# Reading a nanobody interface on a Rhizopus HEPN protein

A tyrosine sits on a helix of the target, a HEPN domain-containing protein from Rhizopus, and the starting nanobody gathers aromatic side chains and an arginine around it. Nearby lie acidic residues and a stretch of nonpolar helix surface.

Target sequence, possibly one domain of the protein: MSFQDKDIRAFEKSFQIAADEMVYAIESQGSIYYRGDFLAASEAVHLCIDQFHDLLHSLKPDKSHIFQLKWSEPLFKLRSRLDSLPSPKDKDN

Starting nanobody (VHH): EVQLVESGGGVVQPGGSLRLSCVASRIIVELSRMAWYRQTPGNQRDWLATITPAGIIVYADSVKGRFTVSRDNAKNTVYLQMNSLRPEDTALYYCRDDRSGYWGQGTLVTVSS

Co-folded model of the target and the binder:
Amino acid sequence: MSFQDKDIRAFEKSFQIAADEMVYAIESQGSIYYRGDFLAASEAVHLCIDQFHDLLHSLKPDKSHIFQLKWSEPLFKLRSRLDSLPSPKDKDN
Amino acid sequence: EVQLVESGGGVVQPGGSLRLSCVASRIIVELSRMAWYRQTPGNQRDWLATITPAGIIVYADSVKGRFTVSRDNAKNTVYLQMNSLRPEDTALYYCRDDRSGYWGQGTLVTVSS
Repeated sequence: MSFQDKDIRAFEKSFQIAADEMVYAIESQGSIYYRGDFLAASEAVHLCIDQFHDLLHSLKPDKSHIFQLKWSEPLFKLRSRLDSLPSPKDKDN
Repeated sequence: EVQLVESGGGVVQPGGSLRLSCVASRIIVELSRMAWYRQTPGNQRDWLATITPAGIIVYADSVKGRFTVSRDNAKNTVYLQMNSLRPEDTALYYCRDDRSGYWGQGTLVTVSS
């Protein structure tokens, strides 16, 4: 397994983690658990986006193109789903 | 049944530090979504921090920079290191395992001069 294949698998794992955290946040809306779940989902998605951009710059051109074609839309949809969630309320009003 | 036991609470001066522990049984802490909460009389439990199995750690703004969560896998324990404590940090502190939904019984922290 090449170092680039290992990096791609790490991204794929990060994407799955972000998707899982999103489910927690979606399911806990309106509960005392939501703020923690939302922040964890936000952090996971942000890290996943950072890894995506890092890989686009470090992968060889042909791998970078295939990677971008495969993952741009799923990642955009994940980011859009996060953006559609209500902001967690502070403790007060 | 899952059992969570918090300890390490006590009385401390403002600006002081305490380290809370949450010892778990019948779950593996490293594989669990664990969180810390606190409660003052007459109020709902407030979320403080979460650590996920993947190692994502997030904090409430009121404690960010002062509190730190960590794990010790060999002891099946989650910690809350509390620094720069303030009188408003006085509360009953709970850990929670999100997977099972179980709560600990809590440990009391009093910050008083």

Every structure and every shift in binding here is a computer prediction, with nothing measured. Residues are numbered sequentially along each chain, without an antibody numbering scheme. Each candidate is made from the best design so far, the incumbent, and compared with it. Changes are always to the binder.

## Around the target's Glu21 and Asp37

Q: The binder's Thr52, in CDR2, only grazes the target's Glu21 and Ala40. What does Thr52His do?

A: The candidate ranks far worse, and the starting design stays. No reliable pose emerges, so the new contacts are unknown. A rigid, polar ring may fit poorly here.

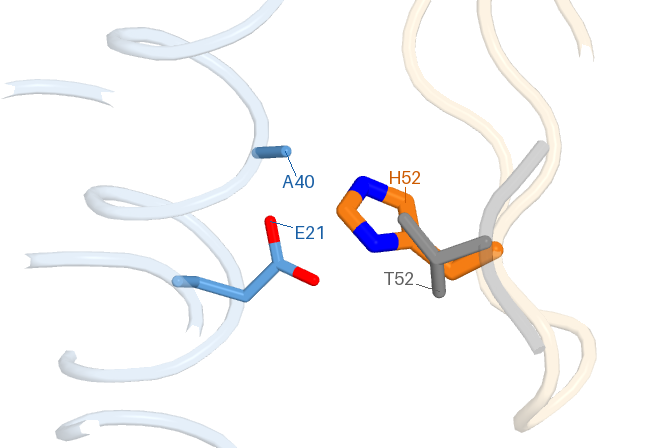
Thr52His is laid onto the earlier pose near the target's Glu21 and Ala40, with the old side chain gray, the new one orange and target residues blue. These views use one predicted model apiece and draw its polar contacts as dashes; the discussion ignores those that don't recur across predictions.

Q: Arg33 in CDR1 forms salt bridges with the target's Glu21 and Asp37 and rests on its Tyr24. Asp98 in CDR3 lies near the same Asp37, like charge beside like. How does Arg33His with Asp98Lys fare?

A: This pair is expected to make a much weaker binder and cannot be placed with confidence. Histidine is short and mostly neutral, so it may give up the salt bridges, but neither change is tested alone.

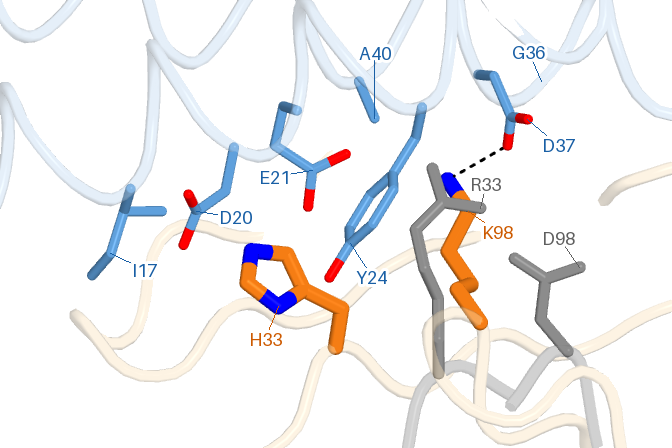
Arg33His and Asp98Lys are shown with target residues including Glu21, Tyr24 and Asp37.

Q: What if Arg33Glu reverses the charge that pairs with the target's Glu21 and Asp37?

A: The design ranks far worse, with no dependable pose. An acid facing these carboxylates probably turns attraction into repulsion.

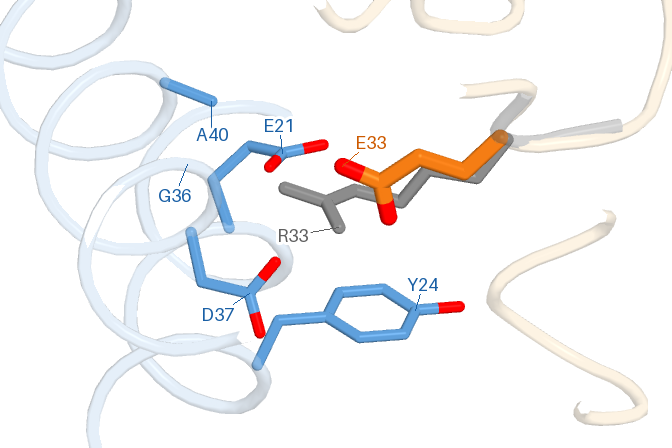
Arg33Glu is laid onto the earlier pose beside the target's Glu21, Tyr24 and Asp37.

Q: And Arg33Asp, which puts a shorter acid in place of the same bridging arginine?

A: Again a much weaker binder is expected, and its placement is uncertain. Shortening the side chain leaves the likely charge conflict in place.

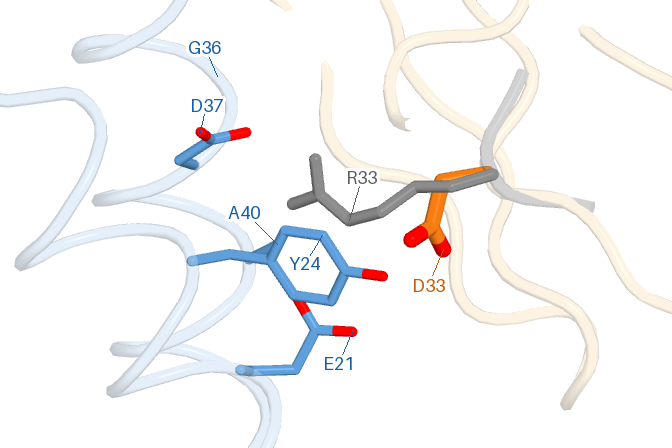
Arg33Asp is overlaid on the earlier pose near the target's Glu21, Tyr24 and Asp37.

## CDR2 against the target's helix surface

Q: The binder's Val58 packs against the target's Leu39 and Ala40. What follows from Val58Met?

A: It ranks far worse and yields no trustworthy pose. Methionine is also nonpolar, so its greater length and flexibility are the likelier problem.

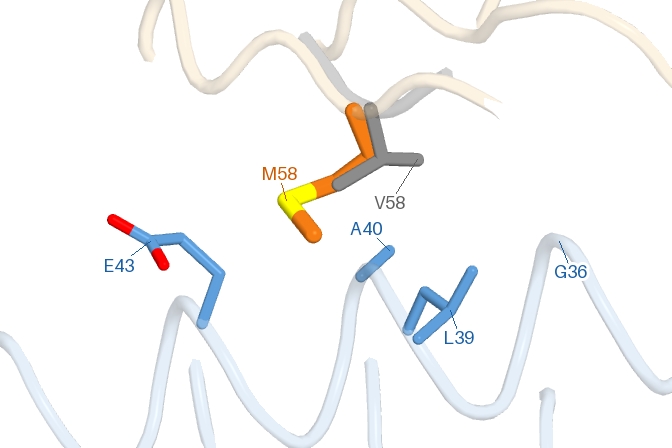
Val58Met is shown with the target's Gly36, Leu39, Ala40 and Glu43.

Q: Nearby, the binder's Ile56 lies against the target's Glu43 and Ala44. How does Ile56Val, one carbon smaller, compare?

A: This candidate is expected to be a weaker binder, and the starting design remains the incumbent. The pose is uncertain, but valine may fall short of the surface that isoleucine covers.

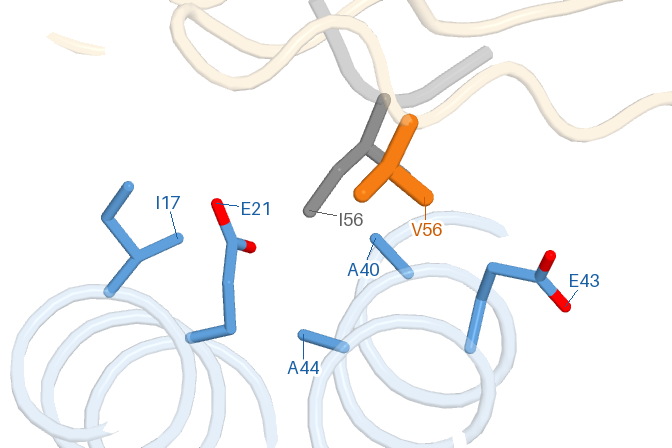
Ile56Val is shown with target residues including Glu43 and Ala44.

## The neighborhood of the target's Gly36 and Asp37

Q: The binder's Asp98 sits close to the target's Asp37. What does Asp98Ser do by itself?

A: It ranks far better and becomes the incumbent. Ser98 merely brushes the target's Tyr24, so the gain probably comes from removing repulsion between the acids. Elsewhere, the binder's Arg33 now packs against the target's Glu21, its Gln44 meets the target's Ile32, and its Trp47 gains a backbone hydrogen bond to the target's Arg35.

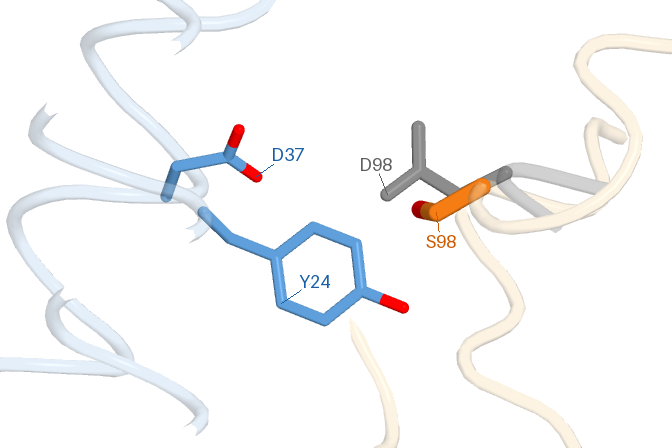
Asp98Ser is shown with the target's Tyr24 and Asp37.

Q: Thr50 in CDR2 makes only glancing contact with the target's Gly36. What comes of Thr50Arg?

A: A much weaker binder is expected, with no convincing pose. Although target acids are nearby, glycine lets the helix come close, and there may be no room for arginine.

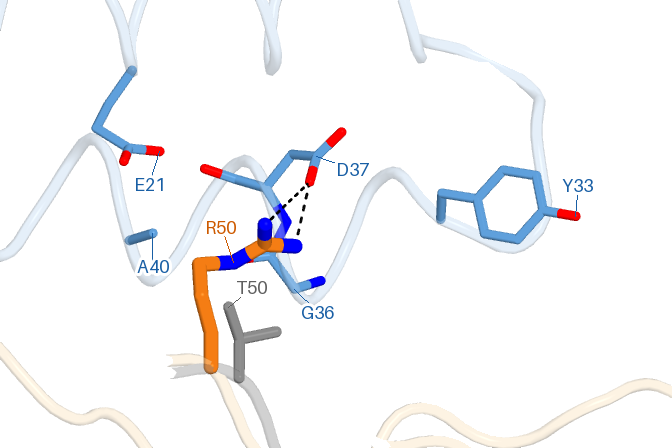
Thr50Arg is shown with target residues including Glu21, Gly36 and Asp37.

## CDR1 and CDR2 across the helices

Q: The binder's Arg33 bridges the target's Glu21 and Asp37 and lies on its Tyr24, while Tyr59 in CDR2 skims the target's Leu39. What about Arg33Phe with Tyr59Gln?

A: Together they rank far worse, and no pose is reliable. Phenylalanine cannot form salt bridges, a plausible cause, though the share due to Gln59 is unknown.

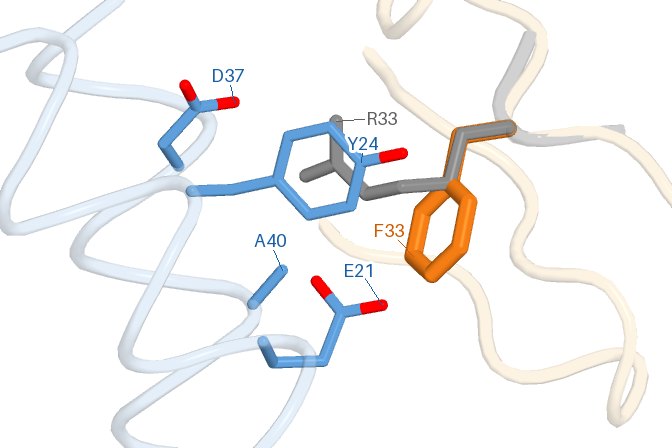
Arg33Phe is laid onto the earlier pose near the target's Glu21, Tyr24 and Asp37.

Q: In the incumbent, Ile56 covers the target's Glu43, Ala44 and Leu47, and Val58 covers its Leu39 and Ala40. How do Ile56Phe and Val58Leu perform together?

A: The result is expected to be a much weaker binder. The pose shifts, with Phe56 on the target's Ile17 and Leu47, and Leu58 on its Glu21, Ala40, Glu43 and Ala44. The target's Glu43 gains a salt bridge to the binder's Lys64 but also an acidic neighbor, the binder's Asp61.

The binder's Tyr37 and Gln44 leave the target's Tyr33 and Ile32, and its Trp47 reaches the target's Ala40 but loses the backbone hydrogen bond. The combined bulk seems to push the nanobody out of register, at a cost the new contacts do not repay.

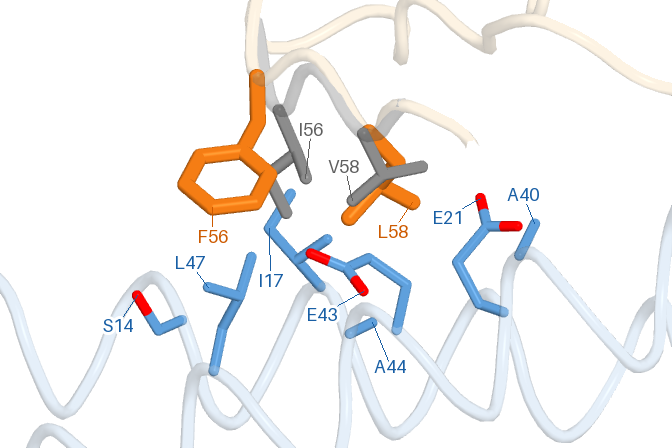
Ile56Phe and Val58Leu are shown with the old binder laid onto the new pose, among target residues including Ile17, Ala40, Glu43 and Leu47.

Q: What happens when Arg33Lys replaces the arginine that packs on the target's Glu21 and Tyr24 and pairs with its Glu21 and Asp37?

A: The candidate ranks better and takes over as incumbent, carrying Ser98 with it. Lys33 keeps the salt bridges and the packing on the target's Tyr24. Its slimmer charged tip may fit between the acids more easily, though the contacts do not explain the gain.

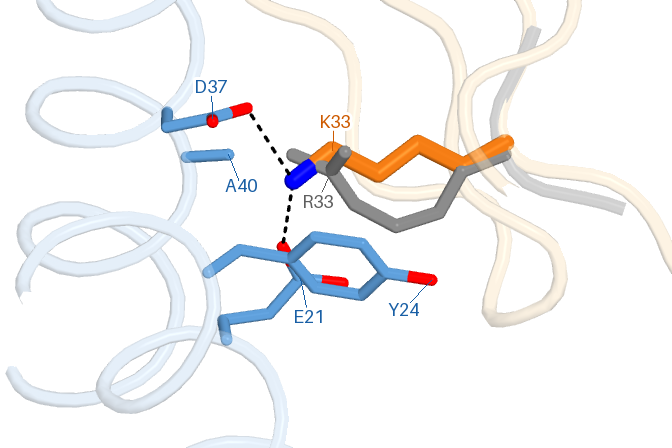
Arg33Lys is shown with the target's Glu21, Tyr24, Asp37 and Ala40.

Q: Val58Tyr places an aromatic ring where the binder's valine meets the target's Leu39 and Ala40. How does it rank?

A: Far worse, and without a credible pose. As with methionine, the side chain probably exceeds the space available against the helix.

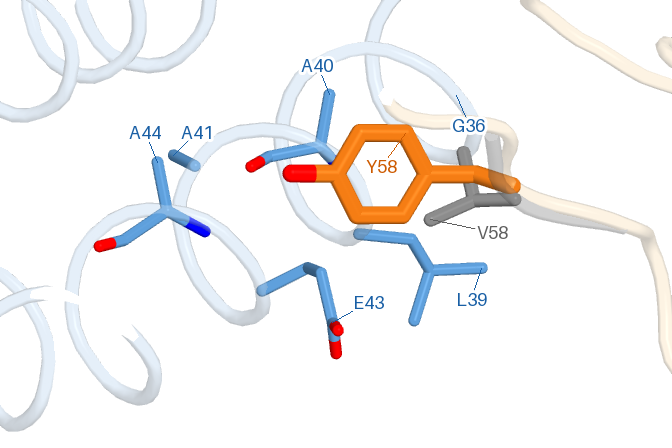
Val58Tyr is laid onto the earlier pose near target residues including Leu39, Ala40 and Glu43.

## The target's Tyr33, Ile17 and acidic pair

Q: Ala54 in CDR2 touches the target's Ile17, and Arg96 in CDR3 lies against the target's Tyr33. What is the effect of Ala54Leu with Arg96Thr?

A: This is expected to be a much weaker binder, and its pose is unresolved. Leucine could crowd the target's Ile17, or threonine could be too short to cover the tyrosine. The pair cannot separate these explanations.

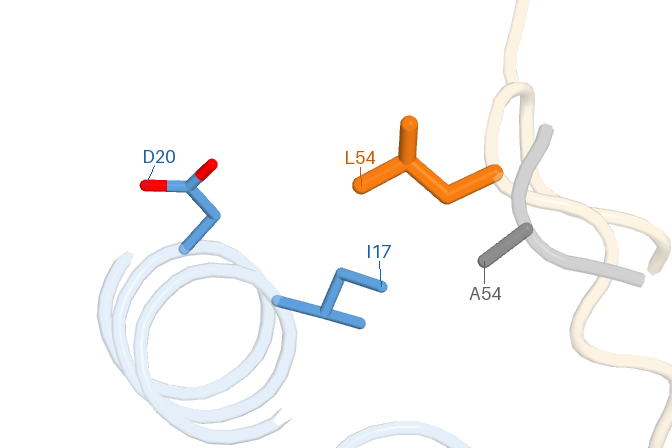
Ala54Leu is shown with the target's Ile17 and Asp20.

Q: Arg96Lys keeps a positive charge on the residue that packs against the target's Tyr33. How does it compare?

A: It ranks worse, so arginine stays. Lys96 still touches the tyrosine, but the binder's Gln44 loses the target's Ile32, while a like-charge approach between the binder's Asp61 and the target's Asp90 also disappears. Arginine's flat guanidinium group may suit an aromatic ring better than lysine's amine does.

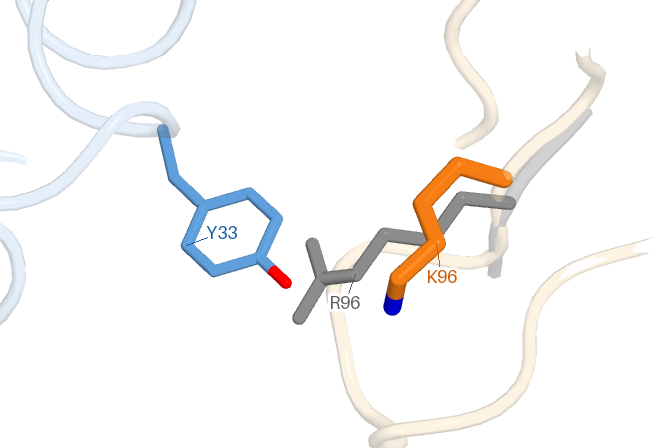
Arg96Lys is shown with the target's Tyr33.

Q: The binder's Lys33 pairs with the target's Glu21 and Asp37 and rests on its Tyr24, and the binder's Tyr59 lightly touches the target's Leu39. What do Lys33Leu and Tyr59Phe give?

A: They rank far worse, with no believable pose. Leucine offers the target's acids no partner, which is the likely cause, although losing the Tyr59 hydroxyl could contribute.

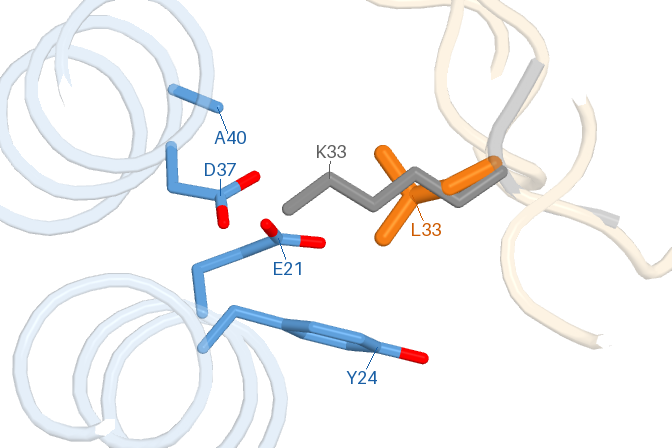
Lys33Leu is overlaid on the earlier pose beside the target's Glu21, Tyr24 and Asp37.

Q: Lys33Gln offers the target's Glu21 and Asp37 a neutral, polar side chain in place of their salt-bridge partner. What is the result?

A: The candidate is expected to be a much weaker binder. Gln33 still rests on the target's Tyr24 and hydrogen bonds to its Asp37. The binder's Arg99 gains a hydrogen bond to that Tyr24, while its Trp103 loses the target's Ile32. Hydrogen bonds apparently cannot replace the positive charge.

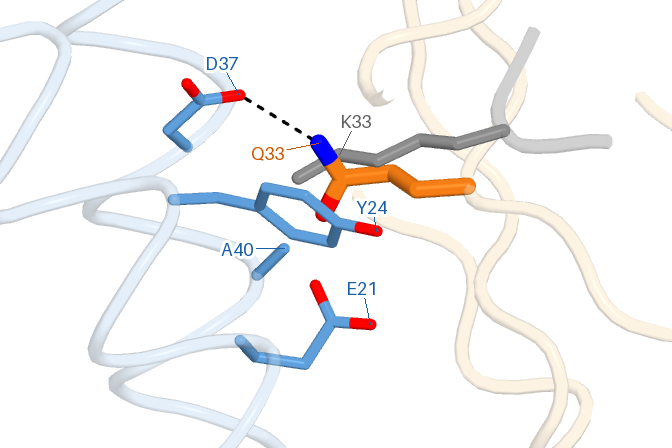
Lys33Gln is shown with the target's Glu21, Tyr24, Asp37 and Ala40.

Q: What does glutamine do against the target's Tyr33, when Arg96Gln replaces the arginine packed there?

A: The design ranks far worse. Gln96 still reaches the ring, but the binder's Tyr37 no longer does. Since lysine costs less, both positive charge and length probably matter here.

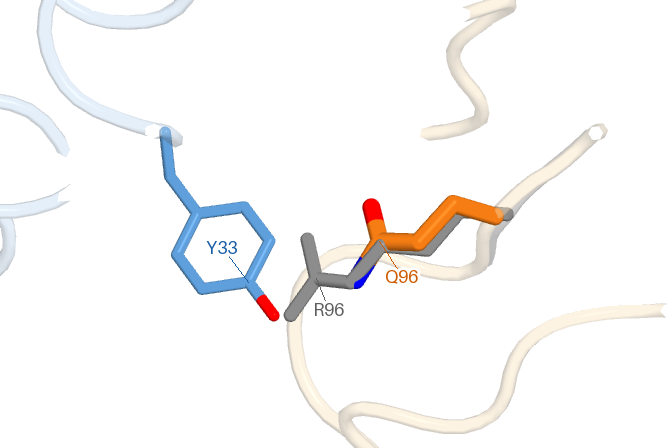
Arg96Gln is shown with the target's Tyr33.

Q: The binder's Val58 sits on the target's Leu39 and Ala40, and its Arg96 on the target's Tyr33. How does Val58Pro with Arg96Glu turn out?

A: A much weaker binder is expected, and no pose can be trusted. Proline may distort the CDR2 strand, and glutamate reverses a charge that seems useful. Either could be responsible.

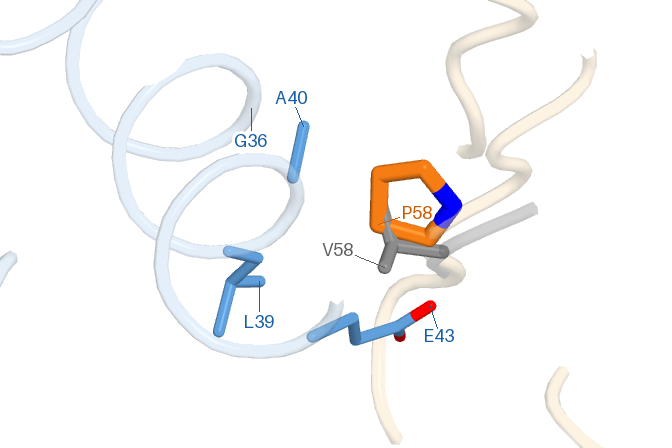
Val58Pro is shown with the target's Gly36, Leu39, Ala40 and Glu43.

## The CDR2 turn beside the target's Ile17 and Glu21

Q: The binder's Thr52 grazes the target's Glu21 and Ala40, and its Ala54 packs on the target's Ile17. What do Thr52Ile and Ala54Gly do together?

A: They rank better, and the candidate becomes the incumbent. Ile52 packs against the target's Glu21, as the binder's Lys33 now does too. Gly54 hardly reaches the target's Ile17, and the binder's Trp103 loses the target's Ile32.

Isoleucine, branched like threonine and unlike histidine's ring, may fit along the glutamate's nonpolar stem, while glycine may let the turn relax. Neither change can be credited alone.

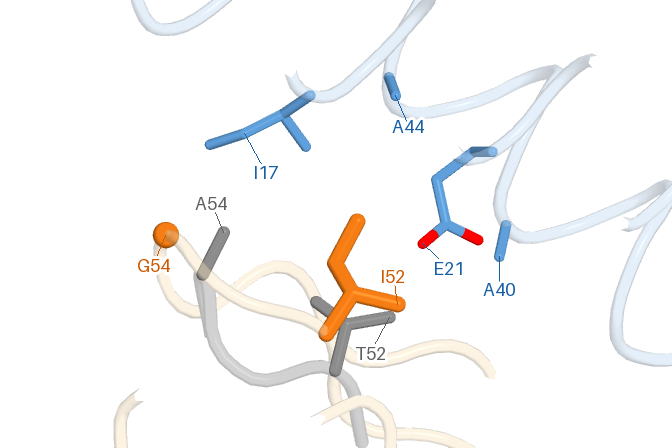
Thr52Ile and Ala54Gly are shown with the target's Ile17, Glu21, Ala40 and Ala44.

## What the target wants from a binder

The best design overall carries Arg33Lys, Thr52Ile, Ala54Gly and Asp98Ser. It ranks far better than the start, and its interface is predicted with confidence.

Final nanobody: EVQLVESGGGVVQPGGSLRLSCVASRIIVELSKMAWYRQTPGNQRDWLATIIPGGIIVYADSVKGRFTVSRDNAKNTVYLQMNSLRPEDTALYYCRDSRSGYWGQGTLVTVSS

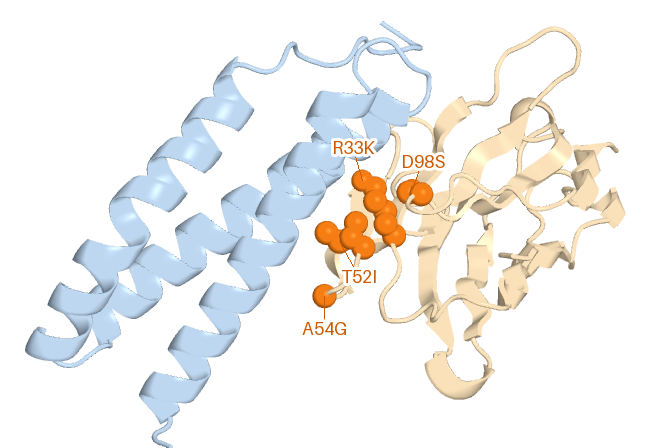
The whole final complex is shown with the target pale blue, the binder pale orange and the side chains that differ from the start as orange spheres.

At the target's Glu21 and Asp37, the predictions favor a long, positively charged side chain at binder position 33, with lysine ahead of arginine. They also favor neutral serine over aspartate at binder position 98.

Against the target's Tyr33, they favor arginine at binder position 96, alongside the framework's Tyr37 and Trp103. The binder's Trp47 packs on the target's Arg35, Gly36 and Leu39, its Gln44 meets the target's Ile32, and its Asp46 forms a salt bridge with the target's Lys91. These framework residues are never varied, so their importance is untested.

Along the target's helices, the predictions favor modest, branched nonpolar side chains in CDR2: Ile56 over the target's Glu43, Ala44 and Leu47, Val58 over its Leu39, Ala40 and Glu43, and Ile52, tested only with Gly54, against its Glu21.

They weigh against acids near the target's acidic pair, a neutral residue at binder position 33, a shorter one at 56 or 96, histidine at 52, and extra bulk at 50 or 58.